Designing a nanobody against an Amycolatopsis anti-sigma factor antagonist

The target is an anti-sigma factor antagonist from Amycolatopsis, possibly a single domain of the full protein. Its site is a mostly helical surface that mixes hydrophobic, small polar and charged side chains. The binder is a nanobody of 115 residues. All structures and binding outcomes here are computational estimates, and none has been measured.

Target sequence: MSLIPASMPQDLTLTDEVLGDVAVIHVAGDVDQVSCEPISARVSASLEQGVSTVLDLTAVRFLGSAGLSLLVAARTTARLFGAGFVIVADKPVVLRPVELTGLAPILPITSTLTAALSRITEPT

Starting nanobody: EVQLVESGGGLVQTGDSLRLSCAASGSTFGIKVMAWFRQAPGKQRELVARVLSDGNTKYADFAKVRFTISRDTAKQTVYLQMSSLRPEDTAVYYCAVLIGHTVYWGQGTQVTVSS

This is the structural model for those sequences.
């Protein structure tokens, strides 16, 4: 009989909460080709309902090219549906790929959830 | 897997009209949104207009009066009718479609409006 893993999963963890009128999606783990689909599905569902959405990446350990593509697509989706979209990231594992690919001027990134919530109430 | 082909761009004079077309082909089942964006030199790409699968439309403020977006569902084609063109409308115009969680882009068509 295999126990439910008491060891920490190597997999992606997603948790949602609602703060005011804003959906906050917390991502932990690795964001790669395989793990992007559930993140994309959760974020897109929120944005397509016109719900302003914060994507919290502060617990992400790896962000690959599929993850960068996801962020760009989410920003565009938000604009198509008139919803706000802000990313929270404070570590090089997310910030460096964003900078190296030239996406920093395009992606709405703040370093804290509090700043993201403040920013999402303003047009970008 | 999805191909977008824009057409209808060109060089025109202030006050002229143009109609842009974008045909989507390939794996086009489940298109949620068809849209036009534009990018002028030195500026960020901006939404011009979009149409949802239910026909609902939205326009940027600069486009509300002078531009009309429409969709031919049978042909999976989106159009942008642009009237009373001004030099500030000069940009590369891009078609975009949303399928699933992926945004697909065309290569763009240049619109240049001379004084």
């Amino acid at each position: 009989m295999s126990l439910i893993p008491a060891s920490m999963p190597q997999d992606l963890t997603l948790t949602d909460e609602v703060l005011g009128d804003v959906a906050v999606i917390h991502v932990a783990g690795d964001v790669d080709q395989v793990s992007c689909e559930p993140i994309s599905a959760r974020v897109s569902a929120s944005l397509e309902q016109g719900v302003s959405t914060v994507l919290d990446l502060t617990a992400v350990r790896f962000l690959g090219s599929a993850g960068l593509s996801l962020l760009v697509a989410a920003r565009t989706t938000a604009r198509l549906f008139g919803a706000g979209f802000v990313i929270v990231a404070d570590k090089p594992v997310v910030l460096r790929p964003v900078e190296l690919t030239g996406l920093a001027p395009i992606l709405p990134i703040t370093s804290t959830l509090t700043a993201a919530l403040s920013r999402i109430t303003e047009p970008t | 897997e999805v191909q977008l082909v824009e057409s209808g761009g060109g060089l025109v004079q202030t006050g002229d009209s143009l109609r842009l077309s974008c045909a989507a082909s390939g794996s086009t089942f489940g298109i949620k949104v068809m849209a036009w964006f534009r990018q002028a030199p030195g500026k960020q790409r901006e939404l011009v207009a979009r149409v949802l699968s239910d026909g609902n439309t939205k326009y940027a403020d600069f486009a509300k009066v002078r531009f009309t977006i429409s969709r031919d569902t049978a042909k999976q084609t989106v159009y942008l009718q642009m009237s009373s063109l001004r030099p500030e409308d000069t940009a590369v115009y891009y078609c975009a479609v949303l399928i699933g969680h992926t945004v697909y882009w065309g290569q763009g068509t240049q619109v240049t409006v001379s004084s």

Residues are numbered sequentially along each chain, not by an antibody scheme. CDR1, CDR2 and CDR3 are the nanobody's variable loops. Each mutant is made from the best design so far and compared with it, and every replacement is in the binder.

1. Binder Arg50, in CDR2, lies against target Leu80 and hydrogen-bonds to its backbone. If we introduce Arg50Leu, should we expect the binder to improve? No, expect a large decline. The mutant cannot be placed reliably on the target. Leucine keeps hydrophobic bulk but has no side-chain donor, so the backbone hydrogen bond may be an important anchor. Arg50 stays.

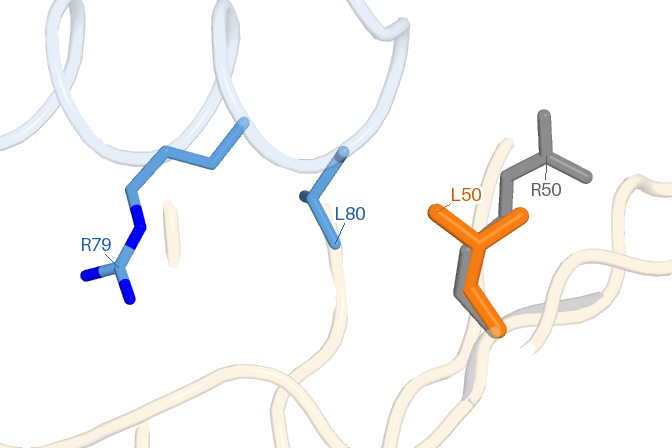
Arg50Leu overlaid on the earlier design's pose near target Arg79 and Leu80, with the old side chain gray, the new one orange and target residues blue. In every panel, a dashed line is a polar contact in that particular model; only those that persist from model to model count as bonds in the text.

2. Binder His101, in CDR3, hydrogen-bonds to target Glu37 and Ser44 and rests on Ser40, Ala41 and Ser44. Is predicted binding worse or better with His101Asn? Neither; it is about the same. Asparagine hydrogen-bonds to both serines and touches Ser40, but gives up Glu37 and Ala41. One set of polar contacts seems to substitute for another, and His101 is retained.

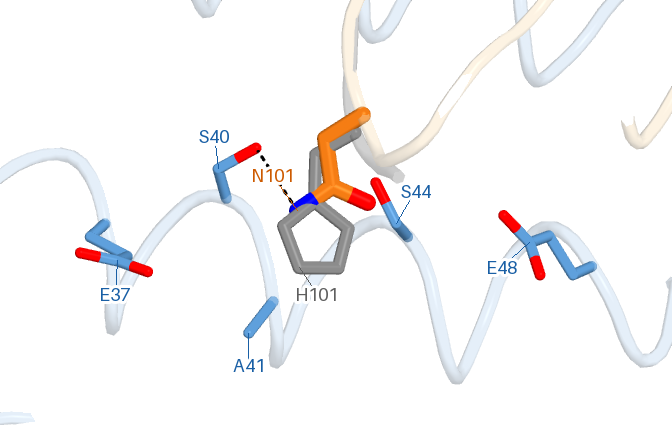
His101Asn beside target Glu37, Ser40, Ala41 and Ser44.

3. Binder Val103, in CDR3, sits against target Thr76. Could you say whether Val103Leu is predicted to make the binder attach better? No, it attaches far less well in the model. Leucine still meets Thr76 and binder Gln44 gains contact with target Ile106, but binder His101 loses its hydrogen bond to Glu37. Leucine branches farther from the backbone than valine, which may unsettle the loop. Val103 remains.

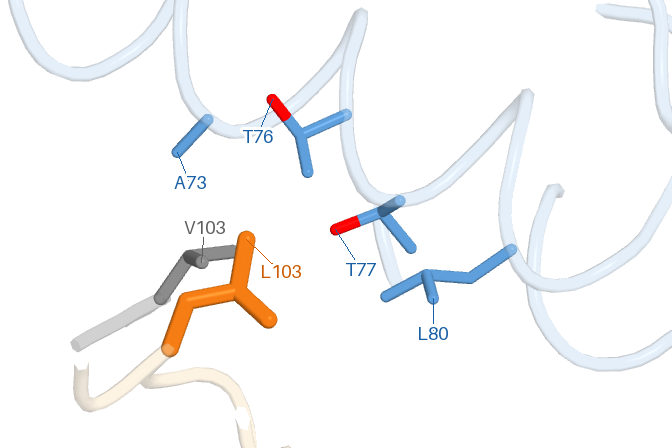
Val103Leu among target Ala73, Thr76, Thr77 and Leu80.

4. Binder Gly100, in CDR3, only grazes target Glu48. Relative to the best design so far, would Gly100Arg be expected to raise or lower binding? Neither; it would likely leave binding unchanged. Arginine forms a salt bridge with target Glu37, but an exposed ion pair may barely repay the cost of shedding water and immobilizing a long side chain. Gly100 is kept.

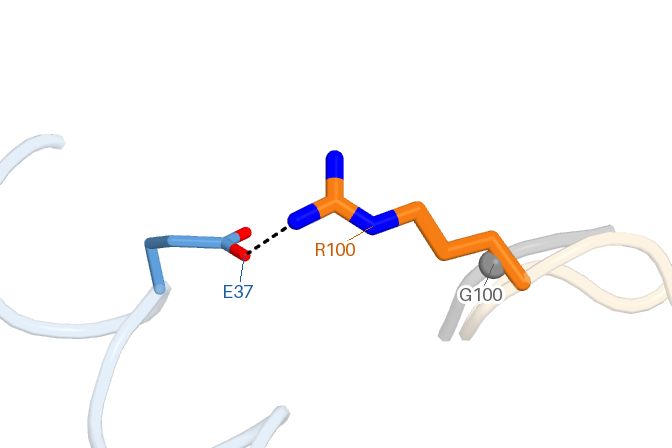
Gly100Arg with target Glu37.

5. Binder His101 still covers target Ser40, Ala41 and Ser44, with hydrogen bonds to Glu37 and Ser44. Does His101Tyr lose or gain predicted affinity? It gains. Tyrosine covers the same residues without either hydrogen bond. Small side chains leave a shallow surface on a helix, and a broad aromatic ring probably suits it well. This mutant becomes the best design so far.

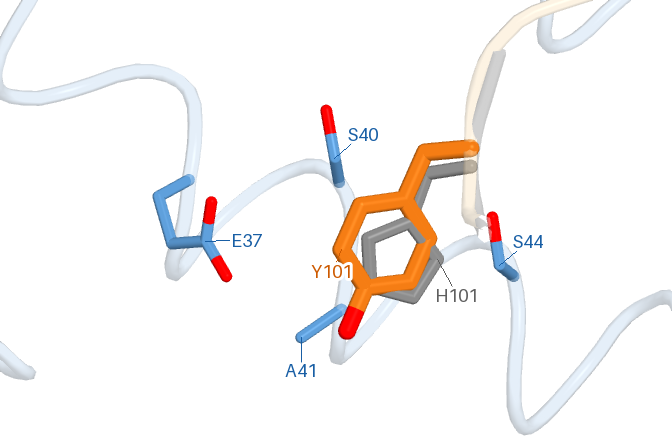
His101Tyr against target Glu37, Ser40, Ala41 and Ser44.

6. Binder Leu98, in CDR3, leans on target Phe81. If we introduce Leu98Ala, should we expect an improvement? No, expect a steep decline. No dependable binding arrangement emerges. Alanine is probably too short to reach the phenyl ring, leaving a gap in the hydrophobic contact. Leu98 stays.

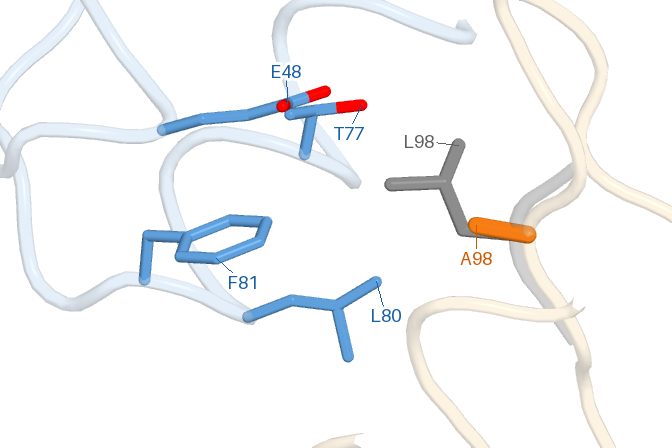
Leu98Ala superimposed on the earlier pose, near target Glu48, Thr77, Leu80 and Phe81.

7. Binder Ala35, in CDR1, brushes target Leu80, while Leu52 in CDR2 and Leu98 both press on target Phe81. Is predicted binding worse or better with Ala35Phe, Leu52Pro and Leu98Gln together? Much worse. The model finds no convincing placement. Phenylalanine could crowd the interface, proline could distort the backbone, and glutamine brings a polar group to a hydrophobic contact. Their effects cannot be separated, and none is kept.

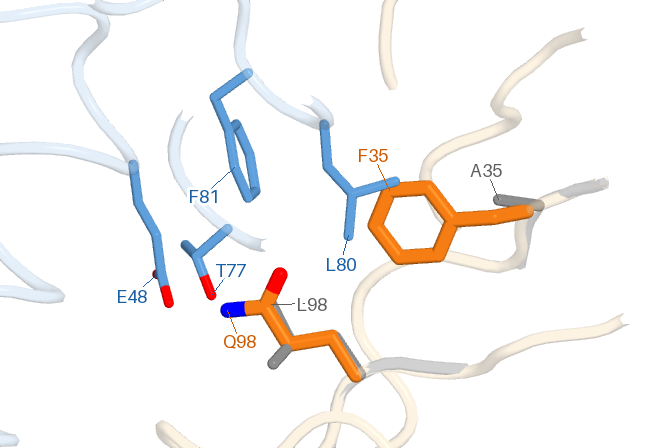
Leu98Gln and Ala35Phe laid onto the earlier pose, with target Glu48, Thr77, Leu80 and Phe81.

8. Binder Tyr101 lies across target Ser40, Ala41 and Ser44. After Tyr101Leu, is the binder predicted to attach better than before? No, it attaches less well. Leucine keeps the serines, reaches Ala73, Ala74 and Thr77, and makes a backbone hydrogen bond to Thr77. The whole binder shifts, gaining some packing elsewhere, but its Lys32 loses a salt bridge to target Glu48, Val33 leaves Leu80, and Gln44 loses a hydrogen bond to the Pro105 backbone. The new contacts apparently do not repay these losses, so Tyr101 remains.

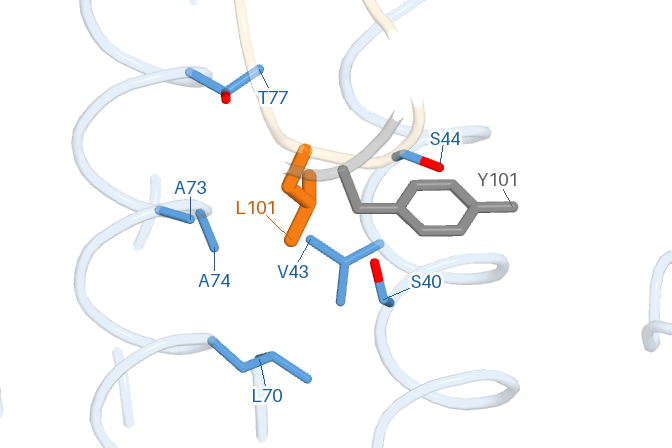
Tyr101Leu among target Ser40, Ser44, Ala73, Ala74 and Thr77.

9. Binder Arg50 holds target Leu80 through packing and a hydrogen bond to its backbone. Would Arg50Lys be expected to raise or lower binding? Lower it sharply, most likely. The mutant has no reliably modelled position on the target. Since lysine preserves the charge, arginine's reach and flat, hydrogen-bonding guanidinium group are probably what matter, which also fits the leucine result. Arg50 is retained.

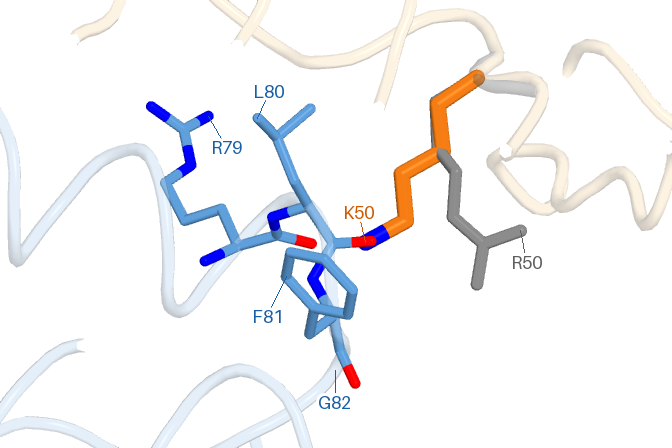
Arg50Lys overlaid on the earlier pose beside target Arg79, Leu80, Phe81 and Gly82.

10. Binder Leu52 rests against target Phe81. Does Leu52Tyr lose or gain predicted affinity? It loses a great deal. The complex cannot be modelled with confidence. Aromatic rings often pair well, but this space may be shaped for leucine and unable to take a longer, rigid side chain. Leu52 stays.

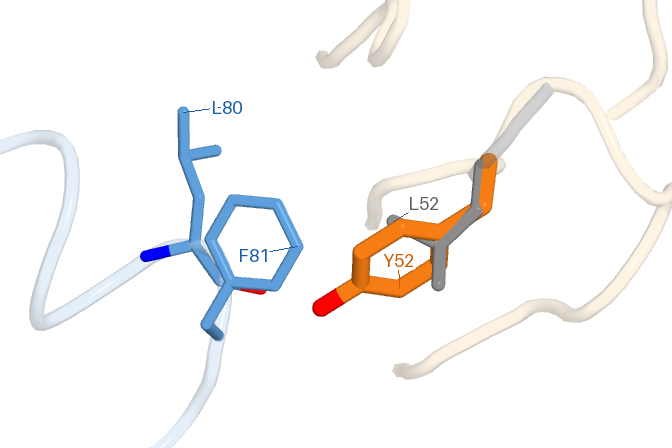
Leu52Tyr placed on the earlier pose, next to target Leu80 and Phe81.

11. Binder Arg50 grips target Leu80, Leu52 meets Phe81, and Tyr101 covers Ser40, Ala41 and Ser44. If we introduce Arg50Leu, Leu52Ile and Tyr101Leu, should we expect the binder to improve? No, expect a large decline. No trustworthy arrangement is found. Arg50Leu and Tyr101Leu each lower predicted binding alone, so this says little about Ile52. All are discarded.

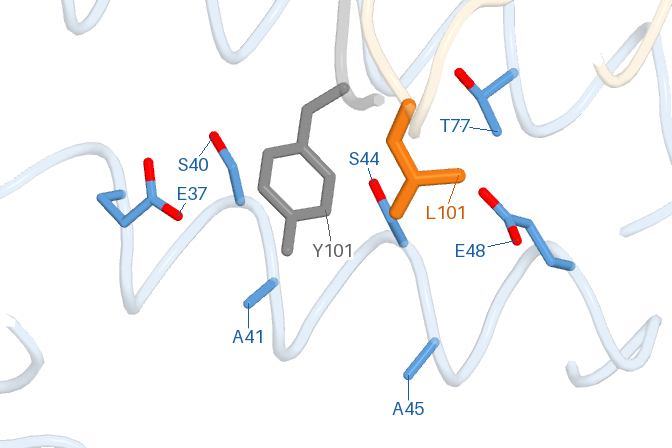
Tyr101Leu from the triple mutant, laid onto the earlier pose near target Ser40, Ala41, Ser44 and Thr77.

12. Binder Thr102, in CDR3, makes no consistent contact with the target. Is predicted binding worse or better with Thr102Asp? Neither; it is essentially unchanged. Aspartate also stays clear of the target, probably leaving its charge in water. The replacement is not carried forward.

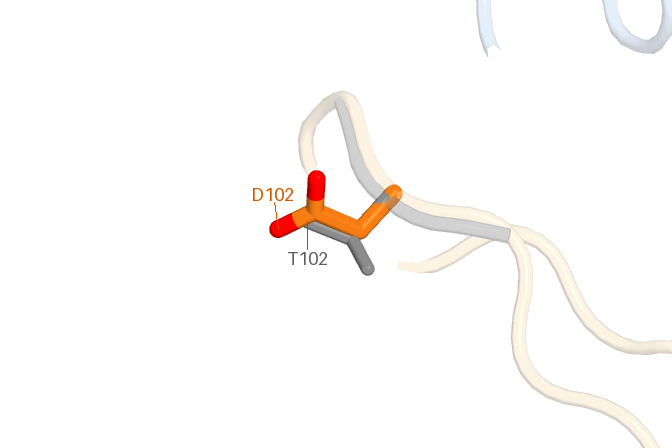
Thr102Asp, with no target residue close enough to be drawn.

13. Binder Leu98 contacts target Phe81, Tyr101 covers Ser40, Ala41 and Ser44, and Val103 meets Thr76. Could you say whether Leu98Thr, Tyr101Leu and Val103Met together give better predicted attachment? No, it is far poorer. Thr98 hydrogen-bonds to target Glu48, Leu101 touches Ser40, Ser44, Ala74 and Thr77, and Met103 moves onto Leu80 and Phe81. The binder shifts, losing the packing of its Val33 on Leu80 and the hydrogen bonds from its Gln44 and Arg45 to target Pro105 and Arg79. The new arrangement seems a poorer fit, though no single replacement can be blamed. None is kept.

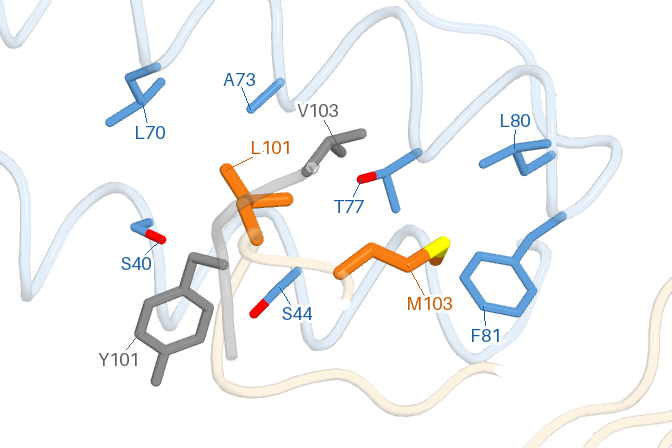
Tyr101Leu and Val103Met with target Ser40, Ser44, Thr77, Leu80 and Phe81.

14. Binder Lys58, in CDR2, just skims target Gly82. Relative to the best design so far, would Lys58Leu be expected to raise or lower binding? Raise it, most likely. Leucine lightly touches Arg79, Leu80, Phe81 and Gly82. Such faint contacts explain little, though removing a positive charge near target Arg79 and adding nonpolar surface at the rim may help. This mutant becomes the best design so far.

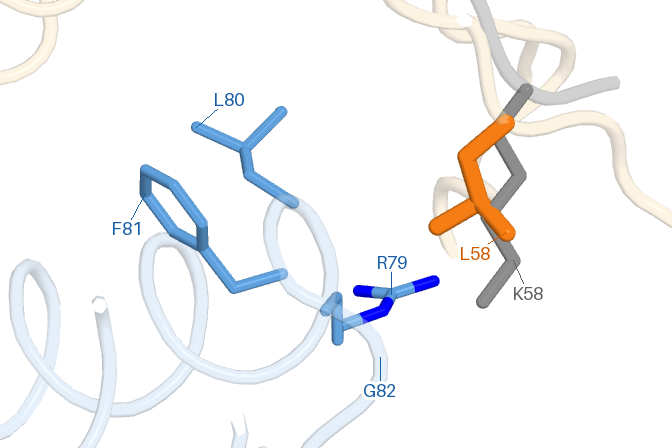
Lys58Leu near target Arg79, Leu80, Phe81 and Gly82.

15. Binder Leu98 still sits against target Phe81. Does Leu98Trp lose or gain predicted affinity? It loses heavily. The model cannot settle on a placement. With alanine also poor here, the position appears to need a close match in size, and tryptophan is probably too bulky. Leu98 remains.

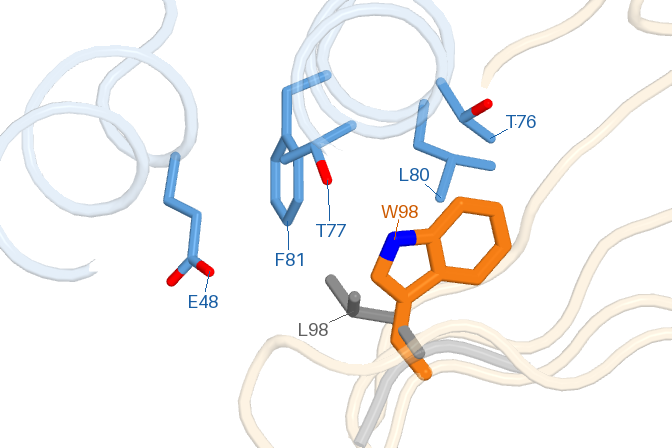
Leu98Trp superimposed on the earlier pose among target Glu48, Thr76, Thr77, Leu80 and Phe81.

16. Binder Phe29, in CDR1, and Thr102 have no lasting target contacts, while Val103 meets target Thr76. If we introduce Phe29Ser, Thr102Gly and Val103Ile, should we expect the binder to improve? Yes, improvement is expected. Ser29 and Gly102 stay off the target, and Ile103 keeps Thr76 while reaching Ala73. Unlike leucine, isoleucine extends valine while preserving its branch next to the backbone. That is a plausible explanation, but the other replacements could act through loop shape, so the credit belongs to the set. All three enter the best design so far.

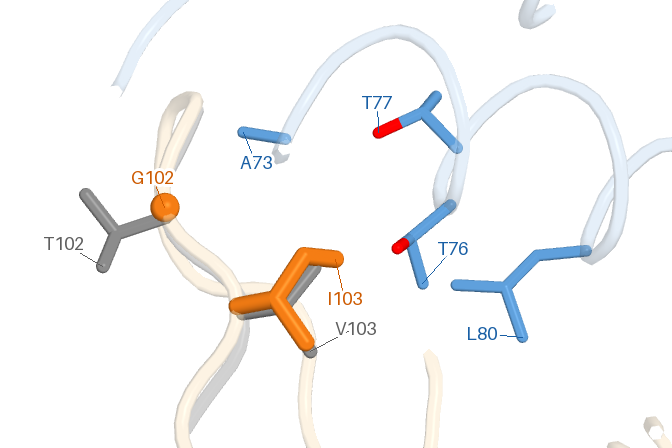
Val103Ile and Thr102Gly with target Ala73, Thr76, Thr77 and Leu80.

17. Binder Leu58 grazes target Arg79 through Gly82, Tyr101 covers Ser40, Ala41 and Ser44, and Ile103 meets Ala73 and Thr76. Is predicted binding worse or better with Leu58Lys, Tyr101His and Ile103Val, which restore the starting residues? Worse. His101 regains its hydrogen bonds to Glu37 and Ser44, but Val103 loses Ala73 and Lys58 no longer brushes Leu80. Ser29 and Gly102 are still present, so they cannot sustain the gains by themselves. The result suggests that nonpolar coverage is worth more here than those hydrogen bonds. The reversions are dropped.

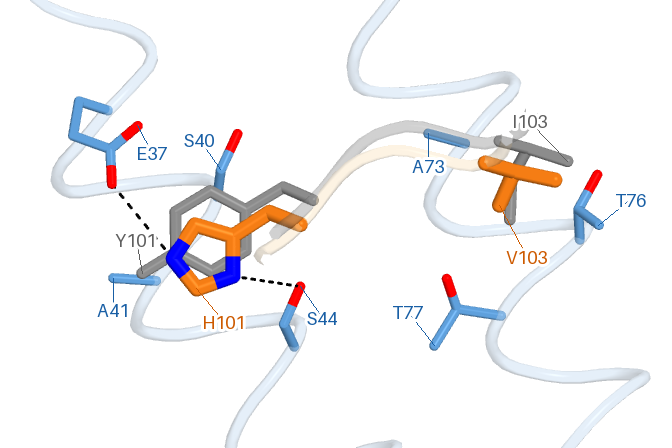
Tyr101His and Ile103Val with target Glu37, Ser40, Ala41, Ser44, Ala73 and Thr76.

18. Binder Gly100 makes only glancing contact with target Glu48. After Gly100Phe, is the binder predicted to attach better than before? No, it attaches much less well. Phenylalanine finds no stable partner, and although binder Leu98 gains contact with target Leu80, Tyr101 comes away from Ala41 and Ser44. Arginine was tolerated here in an earlier design, so the problem may be a rigid ring that displaces its neighbour, more than the loss of glycine. Gly100 stays.

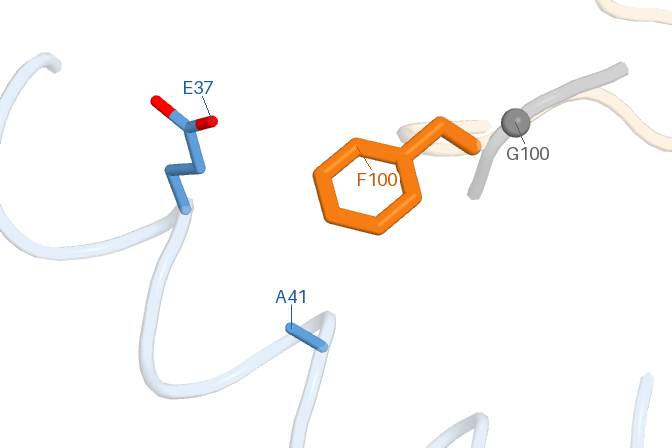
Gly100Phe near target Glu37 and Ala41.

The best design overall is mutant 16, which carries Phe29Ser, Lys58Leu, His101Tyr, Thr102Gly and Val103Ile. Its interface is modelled with confidence, and its predicted binding is far better than that of the starting nanobody.

Final nanobody: EVQLVESGGGLVQTGDSLRLSCAASGSTSGIKVMAWFRQAPGKQRELVARVLSDGNTLYADFAKVRFTISRDTAKQTVYLQMSSLRPEDTAVYYCAVLIGYGIYWGQGTQVTVSS

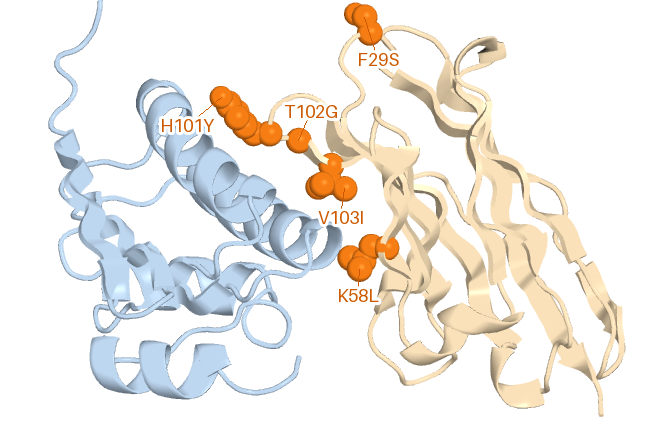
The whole final complex, with the target pale blue, the binder pale orange and the side chains that differ from the start as orange spheres.

The predictions favor a binder that fits closely around target Leu80 and Phe81. Binder Val33 touches both, Phe37 meets Leu80 and Thr76, and medium-sized leucines at 52 and 98 meet Phe81. Arginine is preferred at binder position 50, where it bonds to the Leu80 backbone. The final model also preserves the salt bridge from binder Lys32 to target Glu48, the backbone hydrogen bond from binder Arg45 to target Arg79, and the packing of binder Trp105 on Thr76, though none of these residues is varied.

Around that core, the predictions favor tyrosine at binder position 101 over target Ser40, Ala41 and Ser44, and leucine at 58 on the rim. At 103 they favor a β-branched side chain against Thr76, with isoleucine also reaching Ala73, although its benefit is seen only alongside other replacements. Added charges at 100 or 102 bring no expected gain. The changes to avoid are leucine or lysine at 50, tyrosine at 52, much smaller or larger residues at 98, phenylalanine at 100, and leucine at 101 or 103.